Side chains at the interface of a minibinder and tryptophan synthase alpha chain

A binder for this site on the tryptophan synthase alpha chain of Xylella fastidiosa faces a mixed surface, where hydrophobic side chains lie among hydroxyl groups, exposed backbone and charges. The problem is to cover that surface while compensating polar groups for the water they lose. All structures and outcomes here are computed predictions, and none is a measurement.

Target sequence: MHRIDETFRRLRAQSRKALIPFITAGDPSLEAAVPVMHALVRAGADVIELGVPFSDPMADGPVIQHSSERALQRGVGLAYVLQTVDVFRQSDAVTPVVLMGYLNPLEIYGIARFTQQALASGVDGVLLVDLPPEEADEIRAIFSAAGLALIVLASPTTSASRLATLSGVAQGYLYYVSFAGVTGADRLDAQSAGDRLRGLRAQTQVPVVVGFGIRDAASAVVMAVDADGVVVGSALVTALSDAPDVDTACRRADAFLAPLRQALDAVK

Starting minibinder, 83 residues: MSEEQKRLALDFVQAAMKLEAASVKAEKAGDMESPEYKQAQENVDKAFMALYKYVYPGATDEIVDKNMEEKDTFFHNIFGNGL

A model of the two together, with the target as the first chain:
Amino acid sequence: MHRIDETFRRLRAQSRKALIPFITAGDPSLEAAVPVMHALVRAGADVIELGVPFSDPMADGPVIQHSSERALQRGVGLAYVLQTVDVFRQSDAVTPVVLMGYLNPLEIYGIARFTQQALASGVDGVLLVDLPPEEADEIRAIFSAAGLALIVLASPTTSASRLATLSGVAQGYLYYVSFAGVTGADRLDAQSAGDRLRGLRAQTQVPVVVGFGIRDAASAVVMAVDADGVVVGSALVTALSDAPDVDTACRRADAFLAPLRQALDAVK
Amino acid sequence: MSEEQKRLALDFVQAAMKLEAASVKAEKAGDMESPEYKQAQENVDKAFMALYKYVYPGATDEIVDKNMEEKDTFFHNIFGNGL
């Protein structure tokens, strides 16, 4: 949580939008995880989202689902993910790391044990995609006592009452799933998405970051206009997925992310 | 993703954006009971139902109703970080 708050404070002082890449732990390989994280930071990442692979046949999008399947086939579990963060922290004590995953693996690991080991490894936050805010109080209390942020997610279908609840409990940042950049979106609908974001930013005490469908500089700029930062996932995961070695994975991470960083720096 | 799942997913995205637009309008007017807002909610529920039952054809009505209340998490589960 402290690293997250410091990062966004620094970005606001610099009038910069946050750039938040997502990768799956153990994809494209076990040995590439830490080098790719460092390459992303060098390319302009402000926060890294590290996906915890999960075996549920639930409908992750096909890119992330295949990425998780590859990582699981390599034996990635929560212990590997935490070790990856610990190794990353040997060289980078500044860049926040947020785990993105599902509640069930954390419950199997033990929530209290996970929380202690995540903090010791240098994890700053956790986003649990299957944990509704109405059921999150106990987990939020455990995480908050340790200084681990529970990142909340909202979307176009989130009711006004749920948005009010989320705004009151949000830690680190709030992740808003925006469809404004989707090909074929009505221009009036895209303006309403911007209005919704501006209203949300006014009512919450944490930064609001947006993600969905960001694949290049143009889509990143469109999404960033009314947000504090952007999340890029499936396009990056795709770019890395068949890298034959660590050096290639790192070069692809840089080649993908650096243009996005440059484009976002042009947004005021 | 099959062509039918992609079609249903795009239908859901479009309905969700129409609801977003309707909720902004309703909030500005101070009327969250407007027929336009209520119709947009129903359209999202129908699109969600169609997509959810396509993805999980054995789902009971109780399970579907539970997940309709938690559509925010469902967005991430279905779309990941992109289509």

Each mutant is made from and compared with the reference, the best design so far, beginning with this one.

What happens when binder aspartate 72, in helix 3, changes to tyrosine?

Prediction: The mutant ranks far worse and is dropped. Asp72 hydrogen-bonds to target Ser155, Thr157 and Thr158 and forms a salt bridge with Arg162. The mutant cannot be placed reliably, so its contacts are unknown, but a bulky neutral ring probably cannot replace a compact carboxylate here.

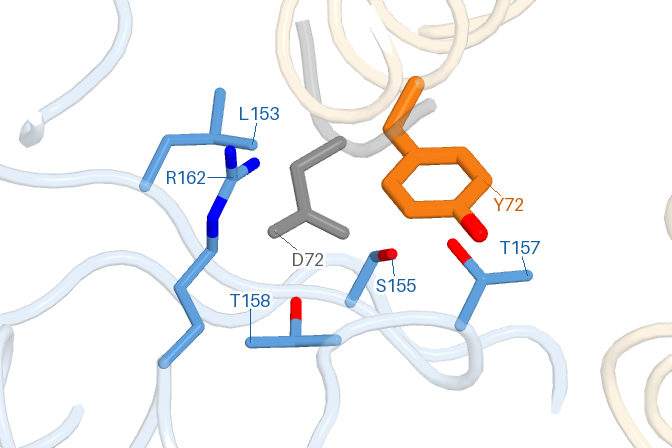
Aspartate 72 to tyrosine, overlaid on the earlier pose, with the old side chain gray, the new one orange and target Ser155, Thr157, Thr158 and Arg162 blue. Here and below, any dashes link polar atoms that lie close in one sampled model; the text goes by what most predictions agree on, which may be fewer bonds.

How does changing binder glutamate 70 to arginine, also in helix 3, affect the ranking?

Prediction: This mutant ranks better and becomes the reference. Glu70 rests against target Pro132, close to the negative Glu135. Arg70 forms a salt bridge with that glutamate, so the gain plausibly comes from turning repulsion into attraction.

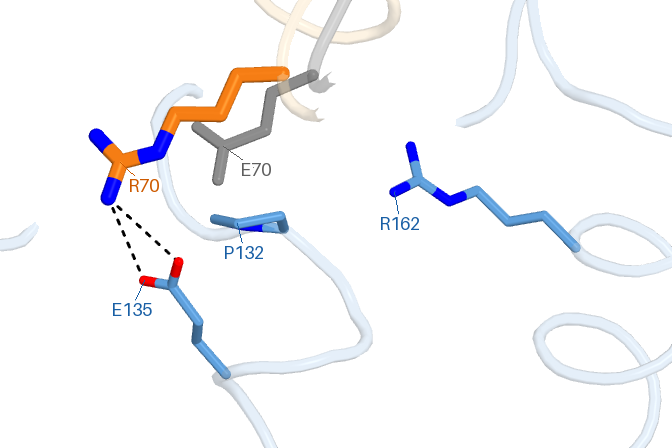
Glutamate 70 to arginine, with target Pro132, Glu135 and Arg162.

What follows from two substitutions in binder helix 3, glutamate 69 to tyrosine and phenylalanine 79 to valine?

Prediction: The pair ranks better, and both are carried forward. Glu69 only grazes target Arg162, whereas Tyr69 lies along the target loop into Pro133, touching Asp130, Leu131 and Pro132. The pose shifts, and position 79 trades target Phe212 for Phe179. Broader packing may help, but neither substitution can be credited alone.

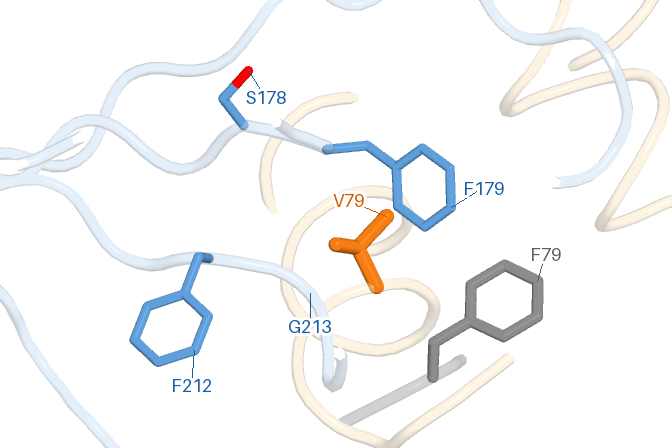
Phenylalanine 79 to valine, with the old binder overlaid on the new pose near target Phe179 and Phe212.

What if binder tyrosine 69 returns to glutamate while asparagine 81, late in helix 3, changes to aspartate?

Prediction: The result ranks worse, so the reference stands. Glu69 gives up the ring's packing for a backbone hydrogen bond to target Arg162. Asp81 stays beside target Pro62 and bonds to the backbone of Val63 as well as Ile64. The pose shifts and the preceding mutant's contact changes elsewhere reverse, suggesting that position 69 influences how the binder sits.

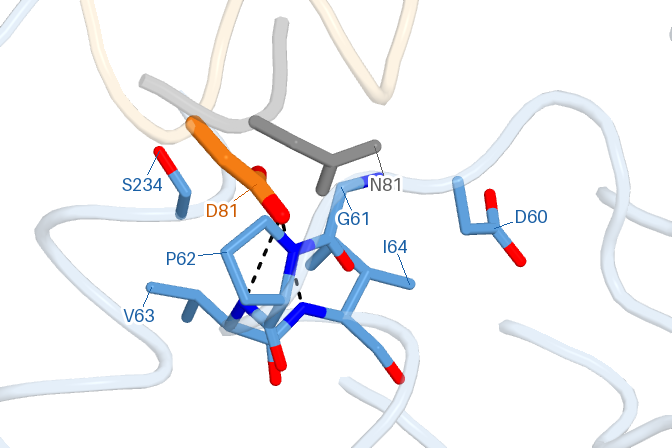
Asparagine 81 to aspartate, with target Gly61, Pro62, Val63 and Ile64.

How does the binder fare with phenylalanine 75 to methionine in helix 3?

Prediction: It ranks far worse. Phe75 touches target Ser155, Pro156, Thr157, Val177 and Ser178, while Met75 keeps only Ser155 and Pro156. Both are hydrophobic, so the ring's breadth and rigidity probably matter.

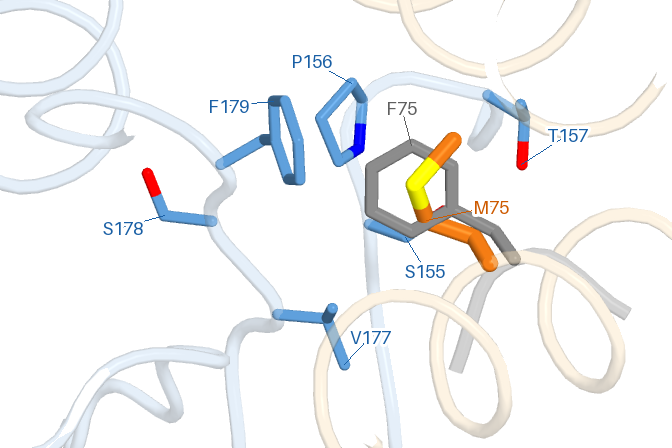
Phenylalanine 75 to methionine, with target Ser155, Pro156, Thr157, Val177 and Ser178.

What is the effect of changing binder tyrosine 69 to phenylalanine?

Prediction: Without the hydroxyl, the design ranks far worse. Tyr69 spans target Asp130 through Pro133, but Phe69 reaches only Pro132, and binder helix 1 loses hydrogen bonds to target Ser192 and Arg196. The hydroxyl has no modelled hydrogen bond to the target, so the contacts leave its role unclear.

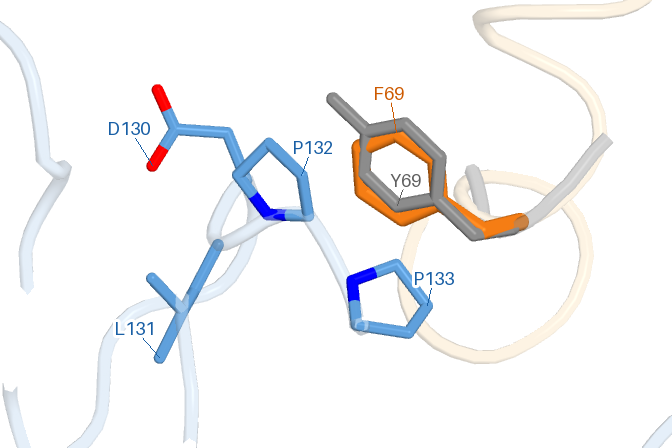
Tyrosine 69 to phenylalanine, with target Asp130, Leu131, Pro132 and Pro133.

In binder helix 1, what comes of valine 13 to isoleucine together with methionine 17 to tyrosine?

Prediction: Together they rank far worse. Position 13 loses its faint contact with target Leu188. Tyr17 keeps methionine's target partners, Pro156, Phe179 and Leu188, adds Ala185 and bonds to the backbone of Phe179 and Ala180. However, binder Glu20 loses its bond to target Ser192, and binder Asp72 its bond to the backbone of target Thr158. These losses may outweigh the local gains.

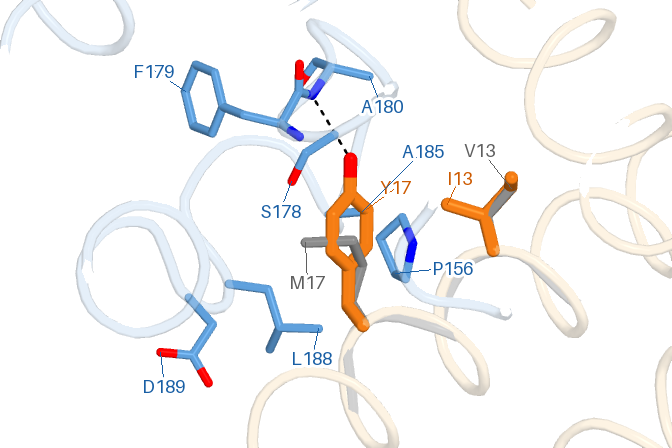
Methionine 17 to tyrosine and valine 13 to isoleucine, with target Pro156, Phe179, Ala180 and Leu188.

Where does threonine 73 to phenylalanine, in binder helix 3, place the design?

Prediction: It ranks worse than the reference. Thr73 touches target Val129 and Asp130 and hydrogen-bonds to the Val129 backbone. Phe73 reaches target Ala59, Tyr102 and Val129 but cannot make that bond, and binder Asn77 loses its bond to target Tyr102. The new packing apparently fails to repay the polar losses.

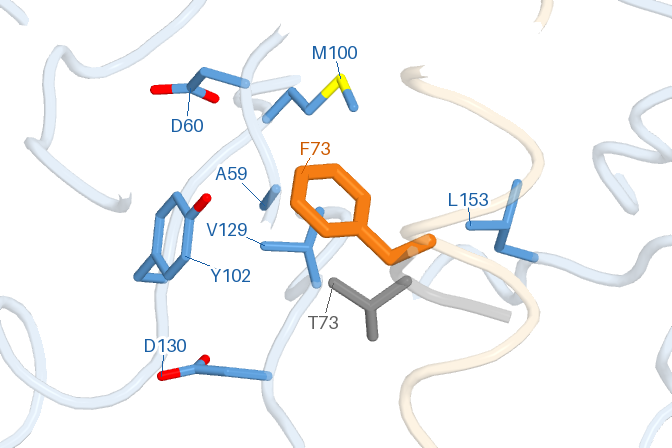
Threonine 73 to phenylalanine, with target Ala59, Tyr102, Val129 and Asp130.

What happens when binder glycine 80, in helix 3, changes to methionine?

Prediction: The mutant ranks better and takes over as the reference. Gly80 offers only a backbone hydrogen bond to target Ser234. Met80 retains it, also bonds to that residue's backbone, and nestles against target Val177, Gly211, Phe212 and Val231. The flexible side chain probably fills hydrophobic space that glycine leaves empty.

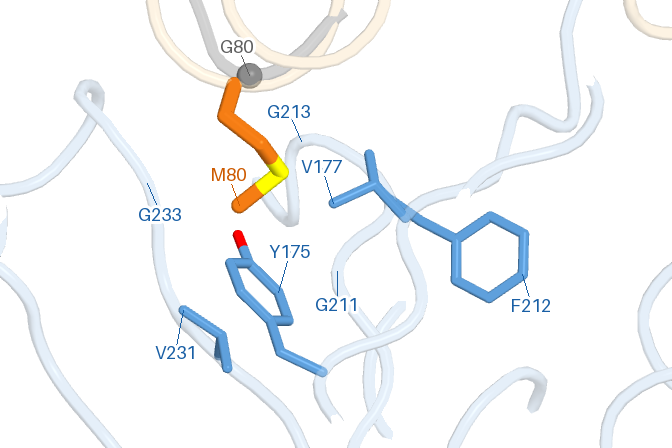
Glycine 80 to methionine, with target Val177, Gly211, Phe212 and Val231.

How do binder tyrosine 69 to glutamate and arginine 70 to tyrosine fare together?

Prediction: This combination ranks far worse. Arg70 by now only brushes target Met58, whereas Tyr70 touches target Pro132 and hydrogen-bonds to Glu135. Position 69 exchanges its packing against target Leu131, Pro132 and Pro133 for a backbone bond to Arg162, and the pose shifts. A neighbouring tyrosine seems unable to stand in for Tyr69, although the two effects are not separated.

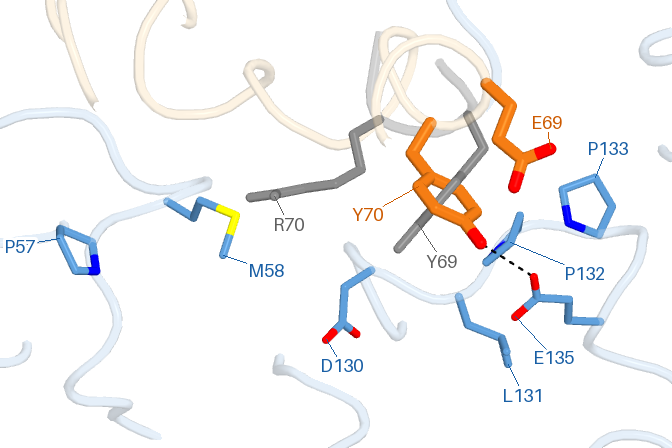
Tyrosine 69 to glutamate and arginine 70 to tyrosine, with target Met58, Pro132, Pro133 and Glu135.

What does glutamate 20 to phenylalanine do in binder helix 1?

Prediction: It makes the design rank far worse. Glu20 hydrogen-bonds to target Tyr176, Ser178, Ser192 and the Ala193 backbone. Phe20 occupies the same area and adds contact with target Phe179 and Arg196, but makes none of those bonds. It likely covers polar groups without giving them a partner.

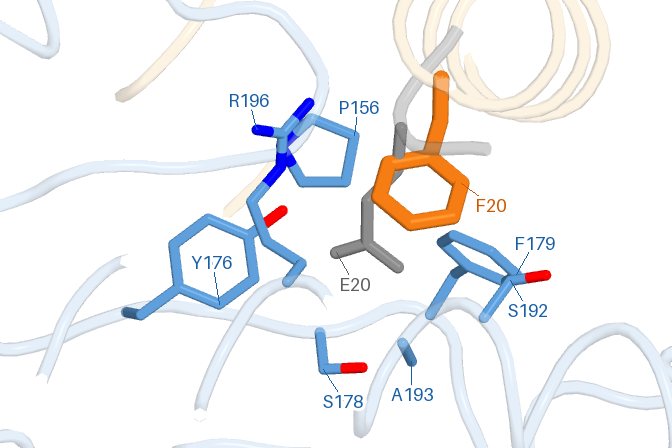
Glutamate 20 to phenylalanine, with target Tyr176, Ser178, Ser192 and Ala193.

How does the binder respond to leucine 10 to tyrosine in helix 1?

Prediction: It ranks about the same, and Leu10 stays. Leucine scarcely reaches target Thr183, and tyrosine finds no lasting partner, consistent with a position at the edge of the interface.

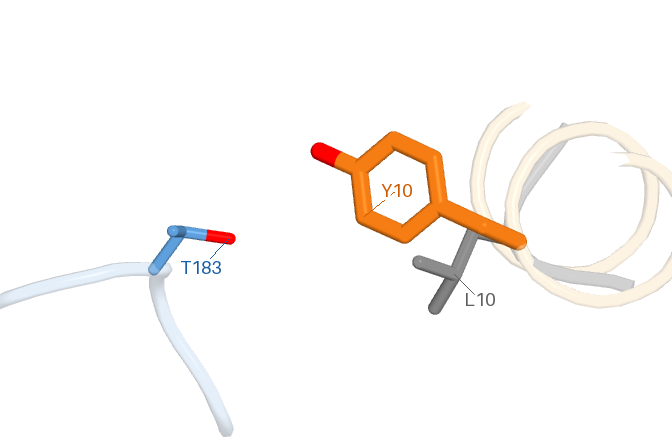
Leucine 10 to tyrosine, with target Thr183.

What results from binder phenylalanine 12 to tyrosine in the same helix?

Prediction: The ranking is essentially unchanged, and Phe12 is kept. Either ring rests against target Thr157, so the added hydroxyl appears tolerated without contributing.

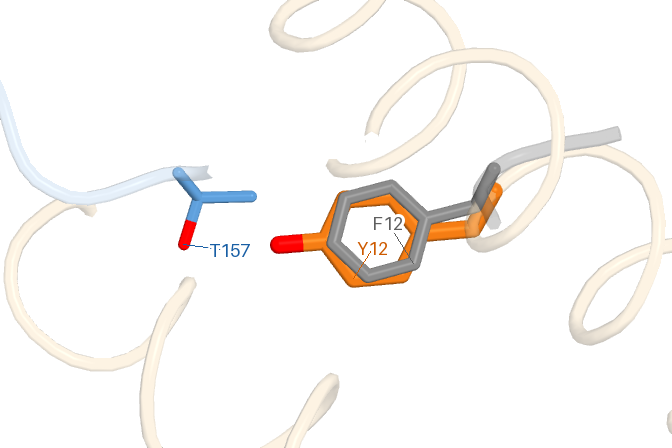
Phenylalanine 12 to tyrosine, with target Thr157.

What if the binder combines leucine 19 to isoleucine in helix 1 with aspartate 72 to leucine in helix 3?

Prediction: The double mutant ranks far worse. Ile19 firms up a marginal contact with target Pro156 and Thr157. Leu72 touches target Leu153 and Ser155 but forfeits aspartate's hydrogen bonds to Ser155, Thr157 and Thr158. That loss is a plausible cause, given the earlier Tyr72 result, although Ile19 is not tested alone.

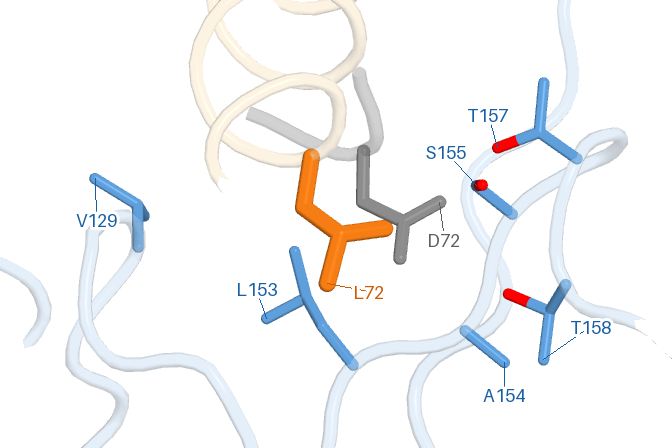
Aspartate 72 to leucine, with target Leu153, Ser155, Thr157 and Thr158.

How does binder arginine 70 to tyrosine fare alongside threonine 73 to tryptophan?

Prediction: The pair ranks worse. Position 70 moves from grazing target Met58 to touching Asp130. Trp73 contacts target Met100, Tyr102 and Val129 and bonds to Tyr102, but lacks threonine's bond to the Val129 backbone. As with Phe73, a large ring may suit this spot poorly, though Tyr70 could share responsibility.

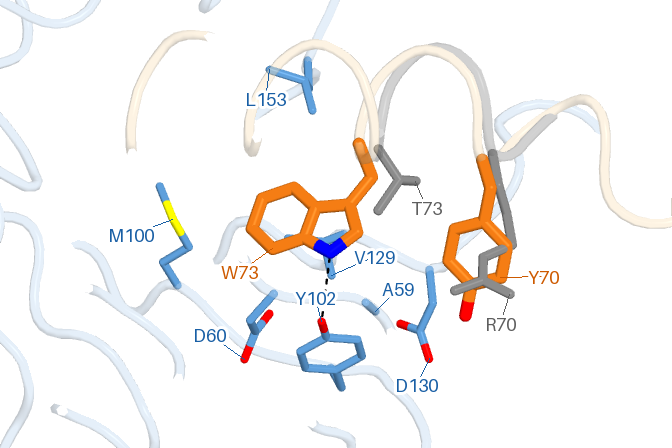
Threonine 73 to tryptophan and arginine 70 to tyrosine, with target Met100, Tyr102, Val129 and Asp130.

The best design overall carries glutamate 69 to tyrosine, glutamate 70 to arginine, phenylalanine 79 to valine and glycine 80 to methionine. It ranks far better than the start, and its interface is predicted with confidence.

Final sequence: MSEEQKRLALDFVQAAMKLEAASVKAEKAGDMESPEYKQAQENVDKAFMALYKYVYPGATDEIVDKNMYRKDTFFHNIVMNGL

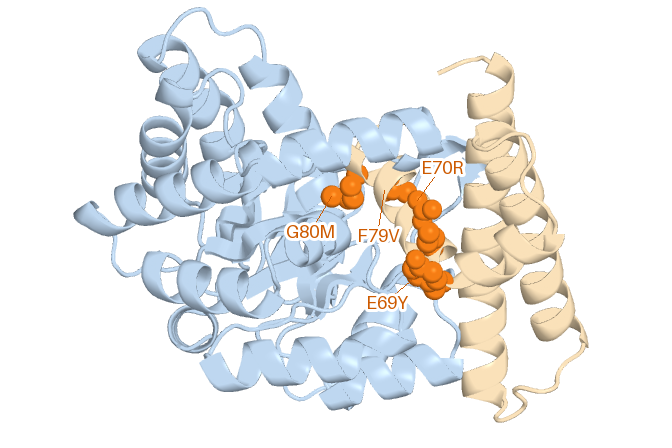
The final complex, with the target pale blue, the binder pale orange and side chains that differ from the start as orange spheres.

Against this target, the predictions favor an interface carried by binder helices 1 and 3, each with a carboxylate facing hydroxyl groups. Binder Glu20 meets target Tyr176, Ser178 and Ser192, while binder Asp72 meets target Ser155, Thr157 and Thr158. A small hydrogen-bonding threonine is preferred at binder position 73.

For packing, the predictions favor tyrosine at binder position 69 beside target Pro132, phenylalanine at 75 against target Pro156 and Val177, and methionine at 80 among target Val177, Phe212 and Val231. Valine fits at binder position 79, though it is never assessed alone. Arginine outranks glutamate at 70, but its salt bridge is absent from the final model, so avoiding a negative charge near target Glu135 may be the more durable lesson.

The predictions disfavor hydrophobic replacements for the two carboxylates, large rings at binder position 73, and even the modest changes to Phe69 or Met75. Extra packing tends not to improve a design when it costs the hydrogen bonds made by binder Glu20, Asp72 or Thr73.